# Tuning an antibody against a MerR family regulator

Our target is a MerR family transcriptional regulator from Bacillota: MERDAAGRRRYTEKDVSWIQFIKRLKQTGMPIKQIKAYAALRYEGDATLLQRLHLLESHRLGVLEEKEKWETNLNKLEEKIQVYKDLIVNTGHPANSLR

Our starting antibody Fv is: VH: EVQLVQSGAEVKKPGASVKVSCKASGYTFDMPFVHWVRQAPGQGLEWMGRINTNDGETNYAQKFQGRVTMTRDTSISTAYMELSRLRSDDTAVYYCARQLLAYWGQGTLVTVSS VL: QSVLTQPPSVSEAPRQRVTISCSGSSSKIDKVKIHWYQQLPGKAPKLLIYYNDRRLAGVSDRFSGSKSGTSASLAISGLQSEDEADYYCAAHDVSGDAYVFGGGTKLTVL

Folding the sequences together gives this model.
């Protein structure tokens, strides 16, 4: 972190990039506890590069599982939507199975 | 490093139930899904189901529907799999796995014998 | 019963390349993501490849995955004796929200 001519704290471009990345981790569902663990490892420098990679890769695997859950949910919704479209085209008589 | 530690081997009689535990340690377990997979001696891997440890929502393979119950205790980071009405063909190593089945427990041998 | 079909065994000489196939019982394999696991004797499975062709960190680049048409493949180059293991493909079936394993392939290095 740098200071301006008045001694006030200011963020560098690297500080902004870091904050933006932490924000994205939070948005992907990483809990604050895990984010703090990741930040602590980064503070230790290059000795923890492999540990940080493993932490992020483990998180990615979990995010992919959440994506799979939502793909399943969307697929079921799309099937139901198609049933309604077919009924509207065919007769205007809703089938009891649509209820 | 990621660690899943399971409860020890068990011997059961037909008709009994078994409950296997899977305790997670490490800061890399940030997503809630725990899978259970079994392997009979000399056989392949068989997915049994999964639980979302945040809300307890379960999804079981059809073969085990009605016999398997998956639960968790979030206060001790532990998931459980209980299999009821055991038969001899339930003899297997039971594994827990997490994070797209990337991280596996050591396995728990359950032997069902008369 | 598995919807993913693997050959029961494959063998190849040291330093050579082997492929292990994984195919679906229908044309649905083109819509699923295939994962590959190695299981050494007496050990828990180890994830090698996920989402068809993504290698897990720490896995040797001798291992690669691919998917084309109705088939997925795990390739192992520069075969070594420690590669002798059982290999499983797996997939998440979106329609059933369930995981399925192939029957497994025993690799022998002769």
């Amino acid at each position: 972190m740098e200071r301006d001519a008045a001694g006030r704290r200011r963020y560098t471009e690297k500080d902004v990039s870091w904050i933006q990345f932490i924000k994205r981790l939070k948005q992907t569902g990483m809990p604050i506890k895990q984010i703090k663990a990741y930040a602590a490892l980064r503070y230790e420098g290059d000795a923890t590069l492999l540990q940080r990679l493993h932490l992020l890769e483990s998180h990615r695997l979990g995010v992919l599982e959440e994506k799979e859950k939502w793909e399943t949910n969307l697929n079921k919704l799309e099937e139901k939507i198609q049933v309604y479209k077919d009924l509207i085209v065919n007769t205007g008589h809703p089938a009891n199975s649509l209820r | 490093e990621v660690q899943l530690v399971q409860s020890g081997a068990e011997v059961k009689k037909p008709g009994a139930s078994v409950k296997v535990s899977c305790k997670a340690s490490g800061y890399t377990f940030d997503m809630p899904f725990v899978h259970w997979v079994r392997q009979a001696p000399g056989q392949g891997l068989e997915w049994m189901g999964r639980i979302n440890t945040n809300d307890g929502e379960t999804n079981y393979a059809q073969k085990f529907q009605g016999r398997v119950t998956m639960t968790r205790d979030t206060s001790i980071s532990t998931a459980y799999m209980e299999l009821s009405r055991l038969r001899s063909d339930d003899t297997a190593v039971y594994y827990c796995a997490r994070q797209l089945l990337a991280y596996w427990g050591q396995g728990t041998l359950v032997t069902v014998s008369s | 019963q598995s919807v993913l079909t693997q050959p029961p065994s494959v063998s190849e000489a040291p330093r050579q390349r082997v492929t292990i196939s994984c195919s679906g019982s229908s044309s649905k394999i083109d819509k699923v993501k295939i994962h590959w696991y190695q299981q050494l004797p007496g050990k828990a499975p180890k994830l090698l490849i996920y989402y068809n062709d993504r290698r897990l960190a720490g896995v040797s680049d001798r291992f690669s995955g691919s998917k084309s048409g109705t088939s997925a493949s795990l390739a192992i180059s520069g075969l070594q004796s420690e590669d002798e293991a059982d290999y499983y493909c797996a997939a998440h079936d979106v329609s059933g929200d369930a995981y399925v394993f192939g029957g497994g392939t025993k690799l022998t290095v002769l």

The site is mostly helical, with target Leu61 and Leu64 lying among charged residues such as Glu57, Arg60, Glu65 and Glu68. Every structure and binding effect here comes from prediction, not from laboratory measurement.

Numbering is sequential along each chain. Antibody residues are introduced as heavy-chain or light-chain, and the partners they touch are always the target's. We compare each candidate with the parent, the best design so far.

## Candidate 1

We begin with heavy-chain p.Gln99Leu + p.Ala102Gly. The glutamine hydrogen-bonds to Ser58 and touches Leu61, which the alanine grazes.

Predicted affinity is higher, so we keep both. The new leucine stays against Leu61, joined by light-chain Leu47, while the glycine makes no steady contact. Nonpolar cover for Leu61 may outweigh the lost hydrogen bonds, though we cannot separate the substitutions.

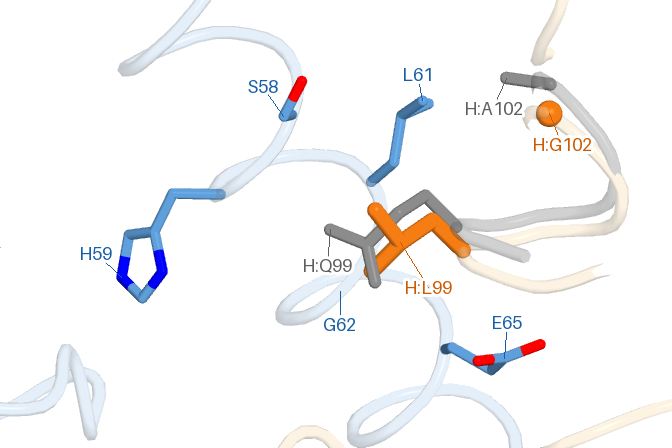
Heavy-chain p.Gln99Leu + p.Ala102Gly near Ser58 and Leu61, with old side chains gray, new ones orange and target residues blue. Each close-up shows one of several predicted models, with close polar atoms joined by dashes; the text counts only contacts that most of the models share.

## Candidate 2

Next come heavy-chain p.Phe33Gln + p.Leu101Tyr + light-chain p.Tyr50Thr. The phenylalanine touches Glu65 and Lys69, and the leucine has no steady partner. Light-chain Tyr50 hydrogen-bonds to Glu57 and Arg60 and covers Leu61 and Leu64.

What this does to predicted binding is reduce it sharply. No reliable pose emerges, so we can only suspect the loss of two contacting rings.

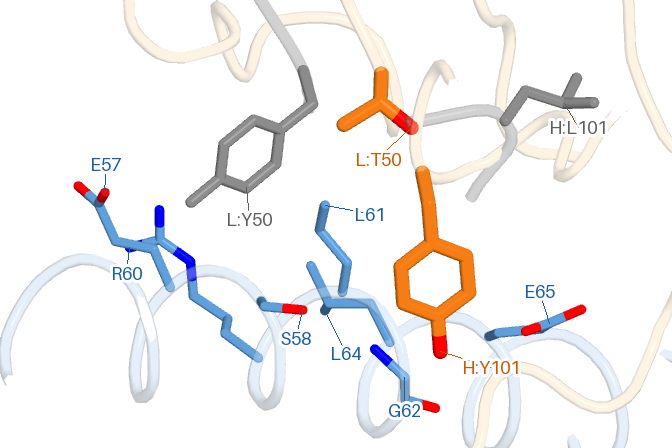
Light-chain p.Tyr50Thr + heavy-chain p.Leu101Tyr near target Glu57, Arg60 and Leu61.

## Candidate 3

Consider heavy-chain p.Leu100Ile + light-chain p.Tyr50Leu + p.Ala57Ile. Heavy-chain Leu100 touches Leu61 and bonds to Glu65 through its backbone. The tyrosine bonds to Glu57 and Arg60, and the alanine meets Leu53 and Glu57.

Here is the call: predicted binding is down. Light-chain Ile57 reaches additional residues, but the hydrogen bonds from the other two positions disappear, which probably costs more.

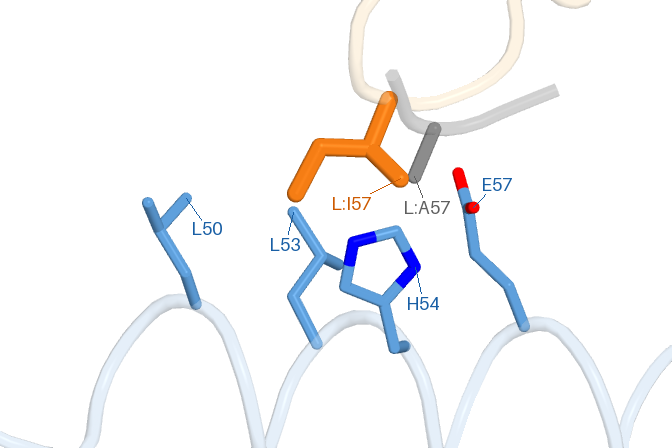
Light-chain p.Ala57Ile near target Leu50, Leu53, His54 and Glu57.

## Candidate 4

Now take heavy-chain p.Tyr27Asn + light-chain p.Asp97Gln. The tyrosine rests against Gln34, the aspartate against Thr72.

This antibody is expected to bind less avidly. The asparagine meets Lys33 instead, and the glutamine only brushes Lys76, suggesting looser packing at both ends of the site.

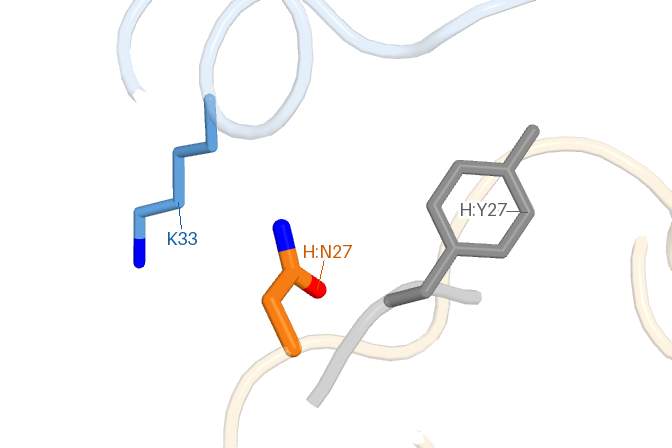
Heavy-chain p.Tyr27Asn near target Lys33, with the parent overlaid on the new pose.

## Candidate 5

Heavy-chain p.Tyr27Lys + p.Leu99Ile replaces residues touching Gln34 and Leu61, respectively.

Computationally, it compares very unfavorably with the parent. Without a trustworthy pose, contacts cannot tell us why.

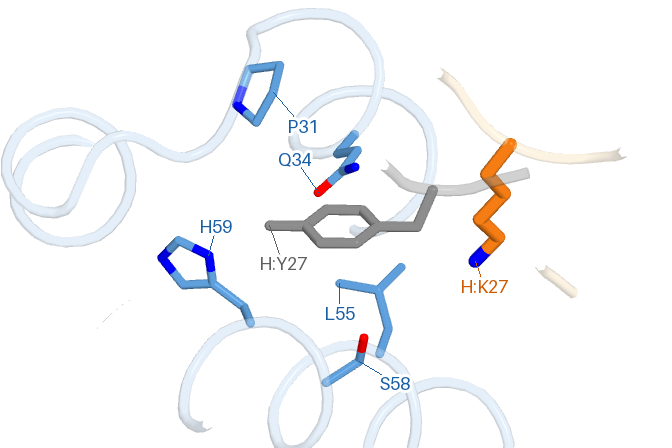
Heavy-chain p.Tyr27Lys near target Gln34, Leu55 and Ser58.

## Candidate 6

Light-chain p.Tyr50Ser + p.Tyr99Asn exchanges two tyrosines. The first spans Glu57, Arg60, Leu61 and Leu64, and the second hydrogen-bonds to Glu68.

Predicted affinity is lower. The serine scarcely reaches the leucines, and the asparagine has no steady partner. Light-chain His35 picks up Glu68, but apparently cannot make up for the shorter side chains.

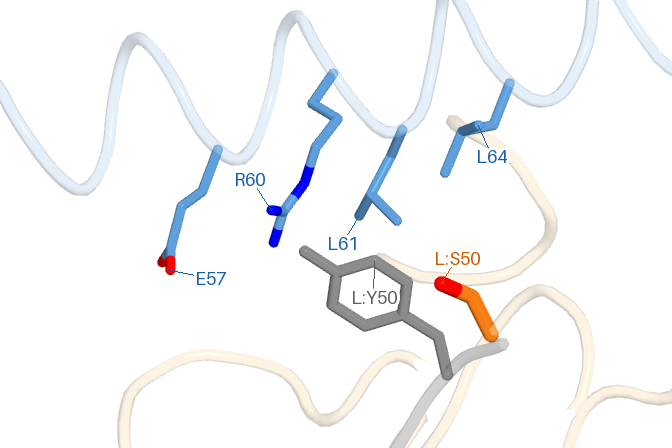
Light-chain p.Tyr50Ser near target Glu57, Arg60, Leu61 and Leu64.

## Candidate 7

We turn to heavy-chain p.Tyr27His + p.Phe33Tyr + light-chain p.Leu56Ile. In order, the old residues touch Gln34, Glu65 with Lys69, and Glu57.

The modelled effect on binding is essentially nothing, and the parent stays. The histidine meets Leu55, the tyrosine hydrogen-bonds to Glu66, and the isoleucine finds Leu61. Light-chain Leu47 and Ala57 lose contacts, so gains and losses may cancel.

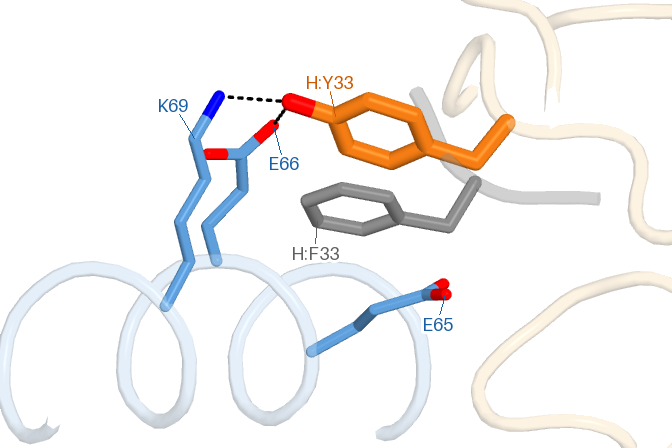
Heavy-chain p.Phe33Tyr near target Glu65, Glu66 and Lys69.

## Candidate 8

Here we have heavy-chain p.Thr28Leu + p.Met31Tyr + light-chain p.Ile29Phe. Only the methionine has a steady partner, Gly62.

The call is that predicted binding goes up, and all three carry forward. The tyrosine keeps Gly62, adds Pro31, and hydrogen-bonds to Gln34 and His59. The other two remain off the target, so this ring with a polar tip is the likeliest contributor, although it is not tested alone.

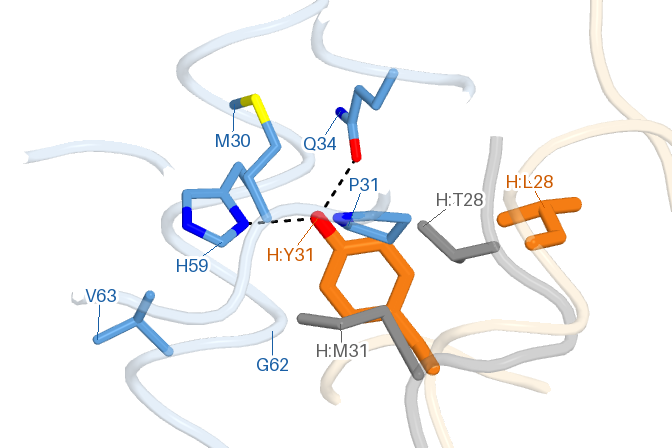
Heavy-chain p.Met31Tyr + p.Thr28Leu near target Pro31, Gln34, His59 and Gly62.

## Candidate 9

Next is heavy-chain p.Tyr27Leu + p.Leu100Tyr + light-chain p.Val94Leu. The old tyrosine touches Gln34, the leucine meets Leu61, Leu64 and Glu65, and the valine touches Asn75.

We get a prediction of far less avid binding. Heavy-chain Tyr100 gains a hydrogen bond to Glu68 but leaves Leu64, heavy-chain Leu27 hardly makes contact, and light-chain Leu94 shifts to Thr72. New polar contacts seem a poor trade for the original packing.

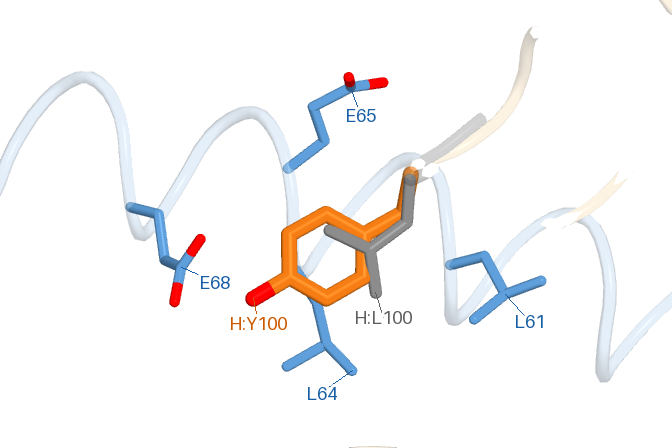
Heavy-chain p.Leu100Tyr near target Leu61, Leu64, Glu65 and Glu68.

## Candidate 10

In light-chain p.Val32Leu + p.Ala57Ile + p.Asp93Val, only the alanine starts with steady contacts, to Leu53 and His54.

Computationally, this compares favorably and becomes the parent. The isoleucine keeps both contacts and adds packing and a backbone hydrogen bond at Glu57, while the other two stay off the target. Fuller coverage of the helix plausibly helps, a benefit that accompanying substitutions may mask in candidate 3.

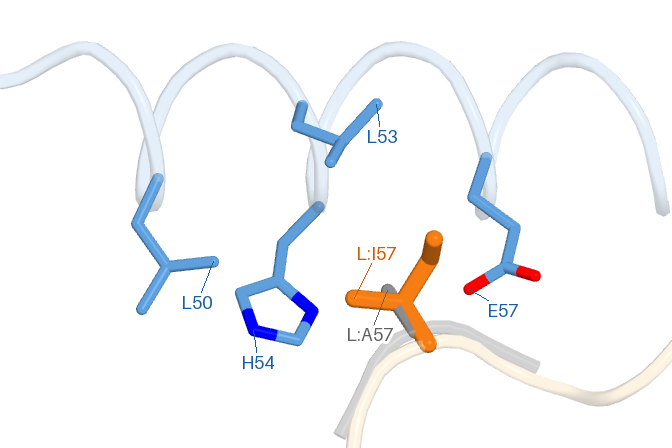
Light-chain p.Ala57Ile near target Leu53, His54 and Glu57.

## Candidate 11

Now consider heavy-chain p.Tyr103Leu + light-chain p.Tyr51Phe + p.Tyr99Leu. The first tyrosine hydrogen-bonds to Ser58, the others to Glu68.

Computed affinity is lower. The phenylalanine lies against Leu64 and Glu68, but neither new leucine holds a contact. All three hydrogen bonds vanish, suggesting that at least some of these hydroxyls matter.

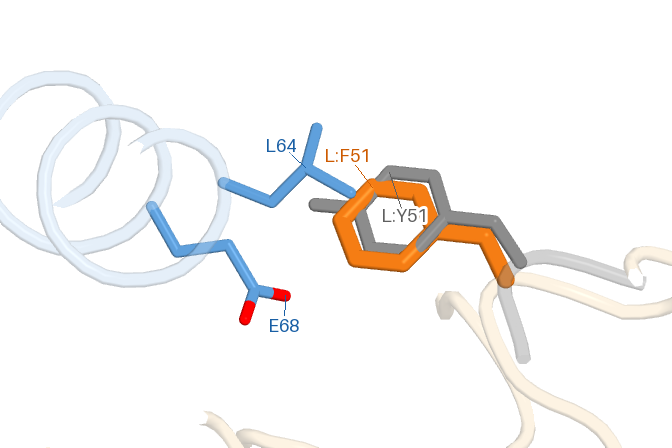
Light-chain p.Tyr51Phe near target Leu64 and Glu68.

## Candidate 12

Take heavy-chain p.Tyr31Gln + p.Leu99Phe + light-chain p.Ser95Leu. The tyrosine engages Pro31, Gln34, His59 and Gly62, the leucine touches Leu61, and the serine grazes Asn75.

What these do to modelled binding is reduce it. The glutamine retains only a bond to Gln34, the phenylalanine touches Ser58 and Leu61, and the new leucine finds no partner. Losing the tyrosine's broad packing is a likely cause.

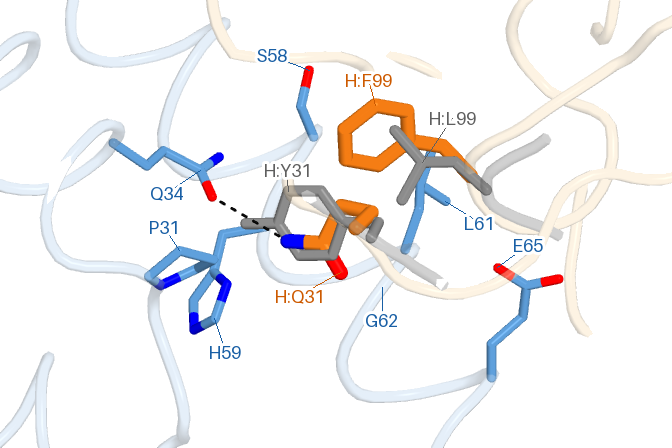
Heavy-chain p.Tyr31Gln + p.Leu99Phe near target Gln34, His59 and Leu61.

## Candidate 13

We move to heavy-chain p.Leu100Ile + p.Leu101Asn + light-chain p.Arg55Val. The first leucine covers Leu61 and Leu64 and bonds to Glu65. The second brushes Glu65, and the arginine brushes Glu57.

Here the prediction is that binding is far down. The isoleucine loses Leu61 and the backbone bond, heavy-chain His35 releases Glu65, and the valine has no partner. The asparagine's new bond to Ser58 and a salt bridge from heavy-chain Arg98 to Glu65 do not compensate. As in candidate 3, isoleucine's branching near the backbone may disturb the loop.

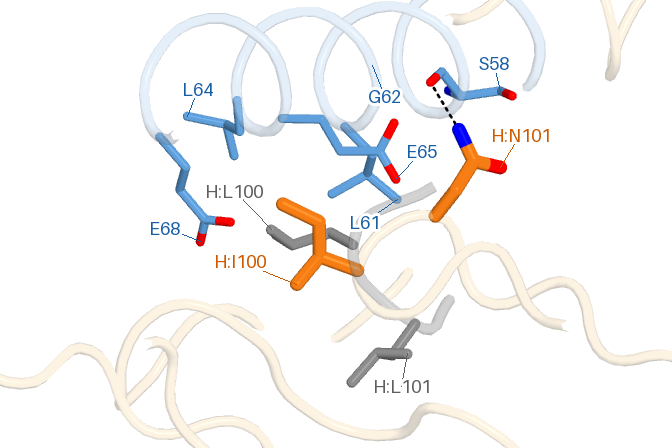
Heavy-chain p.Leu100Ile + p.Leu101Asn near target Ser58, Leu61 and Glu65.

## Candidate 14

Light-chain p.Tyr51Arg + p.Tyr99Leu replaces two hydrogen-bond partners of target Glu68.

By prediction, this antibody may well bind less avidly. The arginine forms salt bridges with Glu68 and Glu71 but sits near positively charged Lys67, and the leucine makes no steady contact. Repulsion may contribute, as may the loss of light-chain Tyr99, shared with candidate 11.

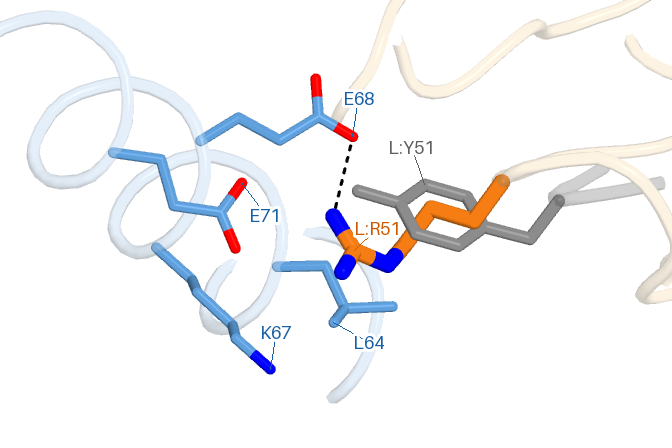
Light-chain p.Tyr51Arg near target Lys67, Glu68 and Glu71.

## Candidate 15

Next come heavy-chain p.Phe33Leu + p.Leu100Ser + light-chain p.Val94Leu. The phenylalanine touches Glu65 and Lys69, the leucine covers Leu61, Leu64 and Glu65, and the valine meets Glu71 and Asn75.

Computed binding compares unfavorably with the parent's. Heavy-chain Leu33 misses Lys69, and light-chain Leu94 trades Asn75 for Thr72. The serine hydrogen-bonds to Glu65 and the Leu61 backbone but supplies no packing, so lost nonpolar contact probably matters.

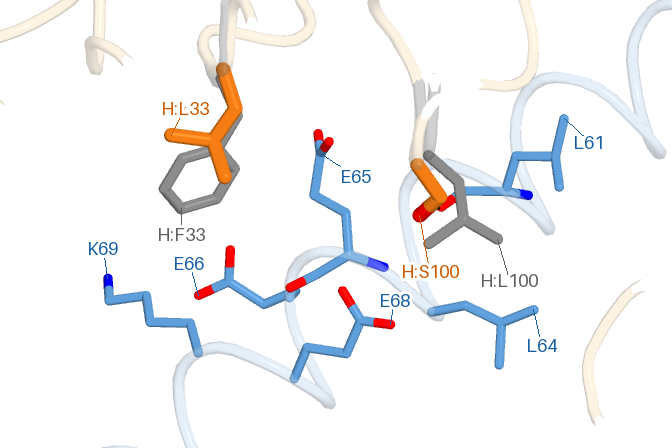
Heavy-chain p.Leu100Ser + p.Phe33Leu near target Leu61, Glu65 and Lys69.

## Candidate 16

Consider heavy-chain p.Tyr27Val + p.Asp30Lys + light-chain p.Ile57Ser. The tyrosine touches Gln34, Leu55 and Ser58, the aspartate meets Pro31, and the isoleucine covers Leu53, His54 and Glu57.

The computed call: binding is down. The valine only skims Gln34, the lysine keeps Pro31, and the serine hydrogen-bonds to His54 and Glu57. Again, polar contacts seem unable to replace packing.

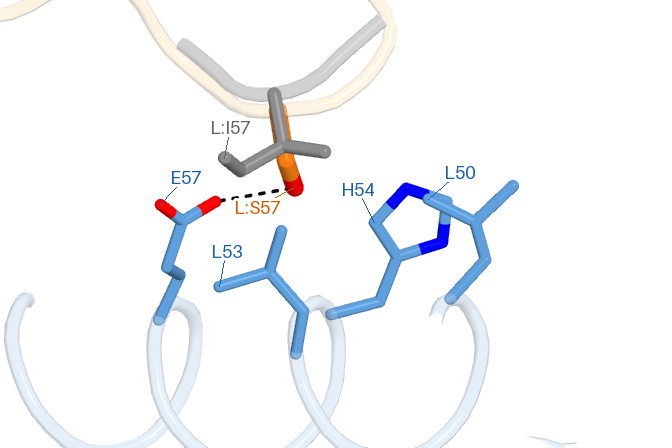
Light-chain p.Ile57Ser near target Leu53, His54 and Glu57.

## Candidate 17

Now take heavy-chain p.Tyr27Arg + p.Phe33Ser + p.Leu100Met. The tyrosine meets Gln34, Leu55 and Ser58, the phenylalanine Glu65 and Lys69, and the leucine Leu61, Leu64 and Glu65.

The predicted effect is a large reduction in binding. The arginine and methionine preserve most contacts, but the serine has none, and heavy-chain His35 and Tyr103 lose their hydrogen bonds. The missing phenylalanine ring is our main suspect, though it is not isolated.

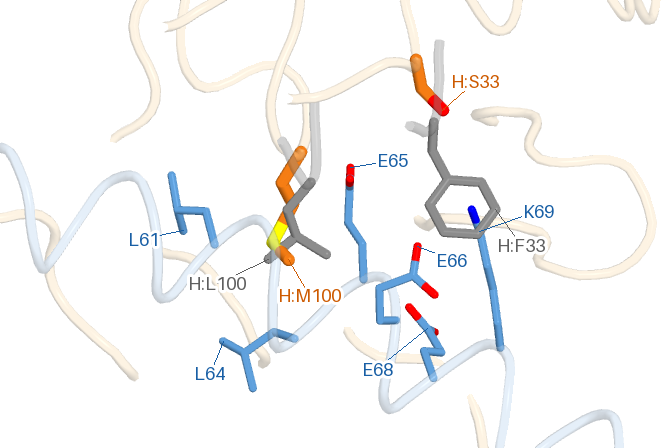
Heavy-chain p.Leu100Met + p.Phe33Ser near target Leu61, Glu65 and Lys69.

## What this target wants

The best design is candidate 10: VH: EVQLVQSGAEVKKPGASVKVSCKASGYLFDYPFVHWVRQAPGQGLEWMGRINTNDGETNYAQKFQGRVTMTRDTSISTAYMELSRLRSDDTAVYYCARLLLGYWGQGTLVTVSS VL: QSVLTQPPSVSEAPRQRVTISCSGSSSKFDKLKIHWYQQLPGKAPKLLIYYNDRRLIGVSDRFSGSKSGTSASLAISGLQSEDEADYYCAAHVVSGDAYVFGGGTKLTVL

It carries heavy-chain p.Thr28Leu + p.Met31Tyr + p.Gln99Leu + p.Ala102Gly and light-chain p.Ile29Phe + p.Val32Leu + p.Ala57Ile + p.Asp93Val. Its predicted binding is far better than the starting antibody's, with moderate confidence in the interface.

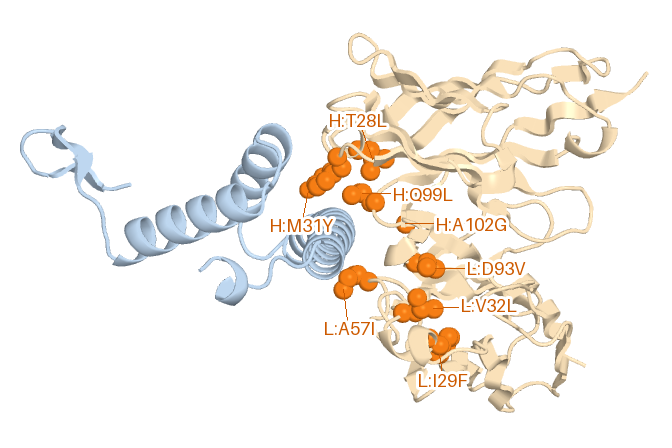
The final complex, with the target pale blue, the antibody pale orange and changed side chains as orange spheres.

The predictions favor covering target Leu61 and Leu64 with heavy-chain Leu99 and Leu100 and light-chain Tyr50. Around that core, they favor hydrogen bonds to Glu65 from heavy-chain His35 and the Leu100 backbone, and to Glu68 from light-chain Tyr51 and Tyr99. Farther out, they prefer tyrosine at heavy-chain 31, aromatic rings at heavy-chain 27 and 33, and isoleucine at light-chain 57.

Because substitutions always come in groups, each preference is an inference. Taken together, the predictions argue against shrinking the contacting rings, placing isoleucine at heavy-chain 100, or giving up close packing for an extra hydrogen bond or salt bridge.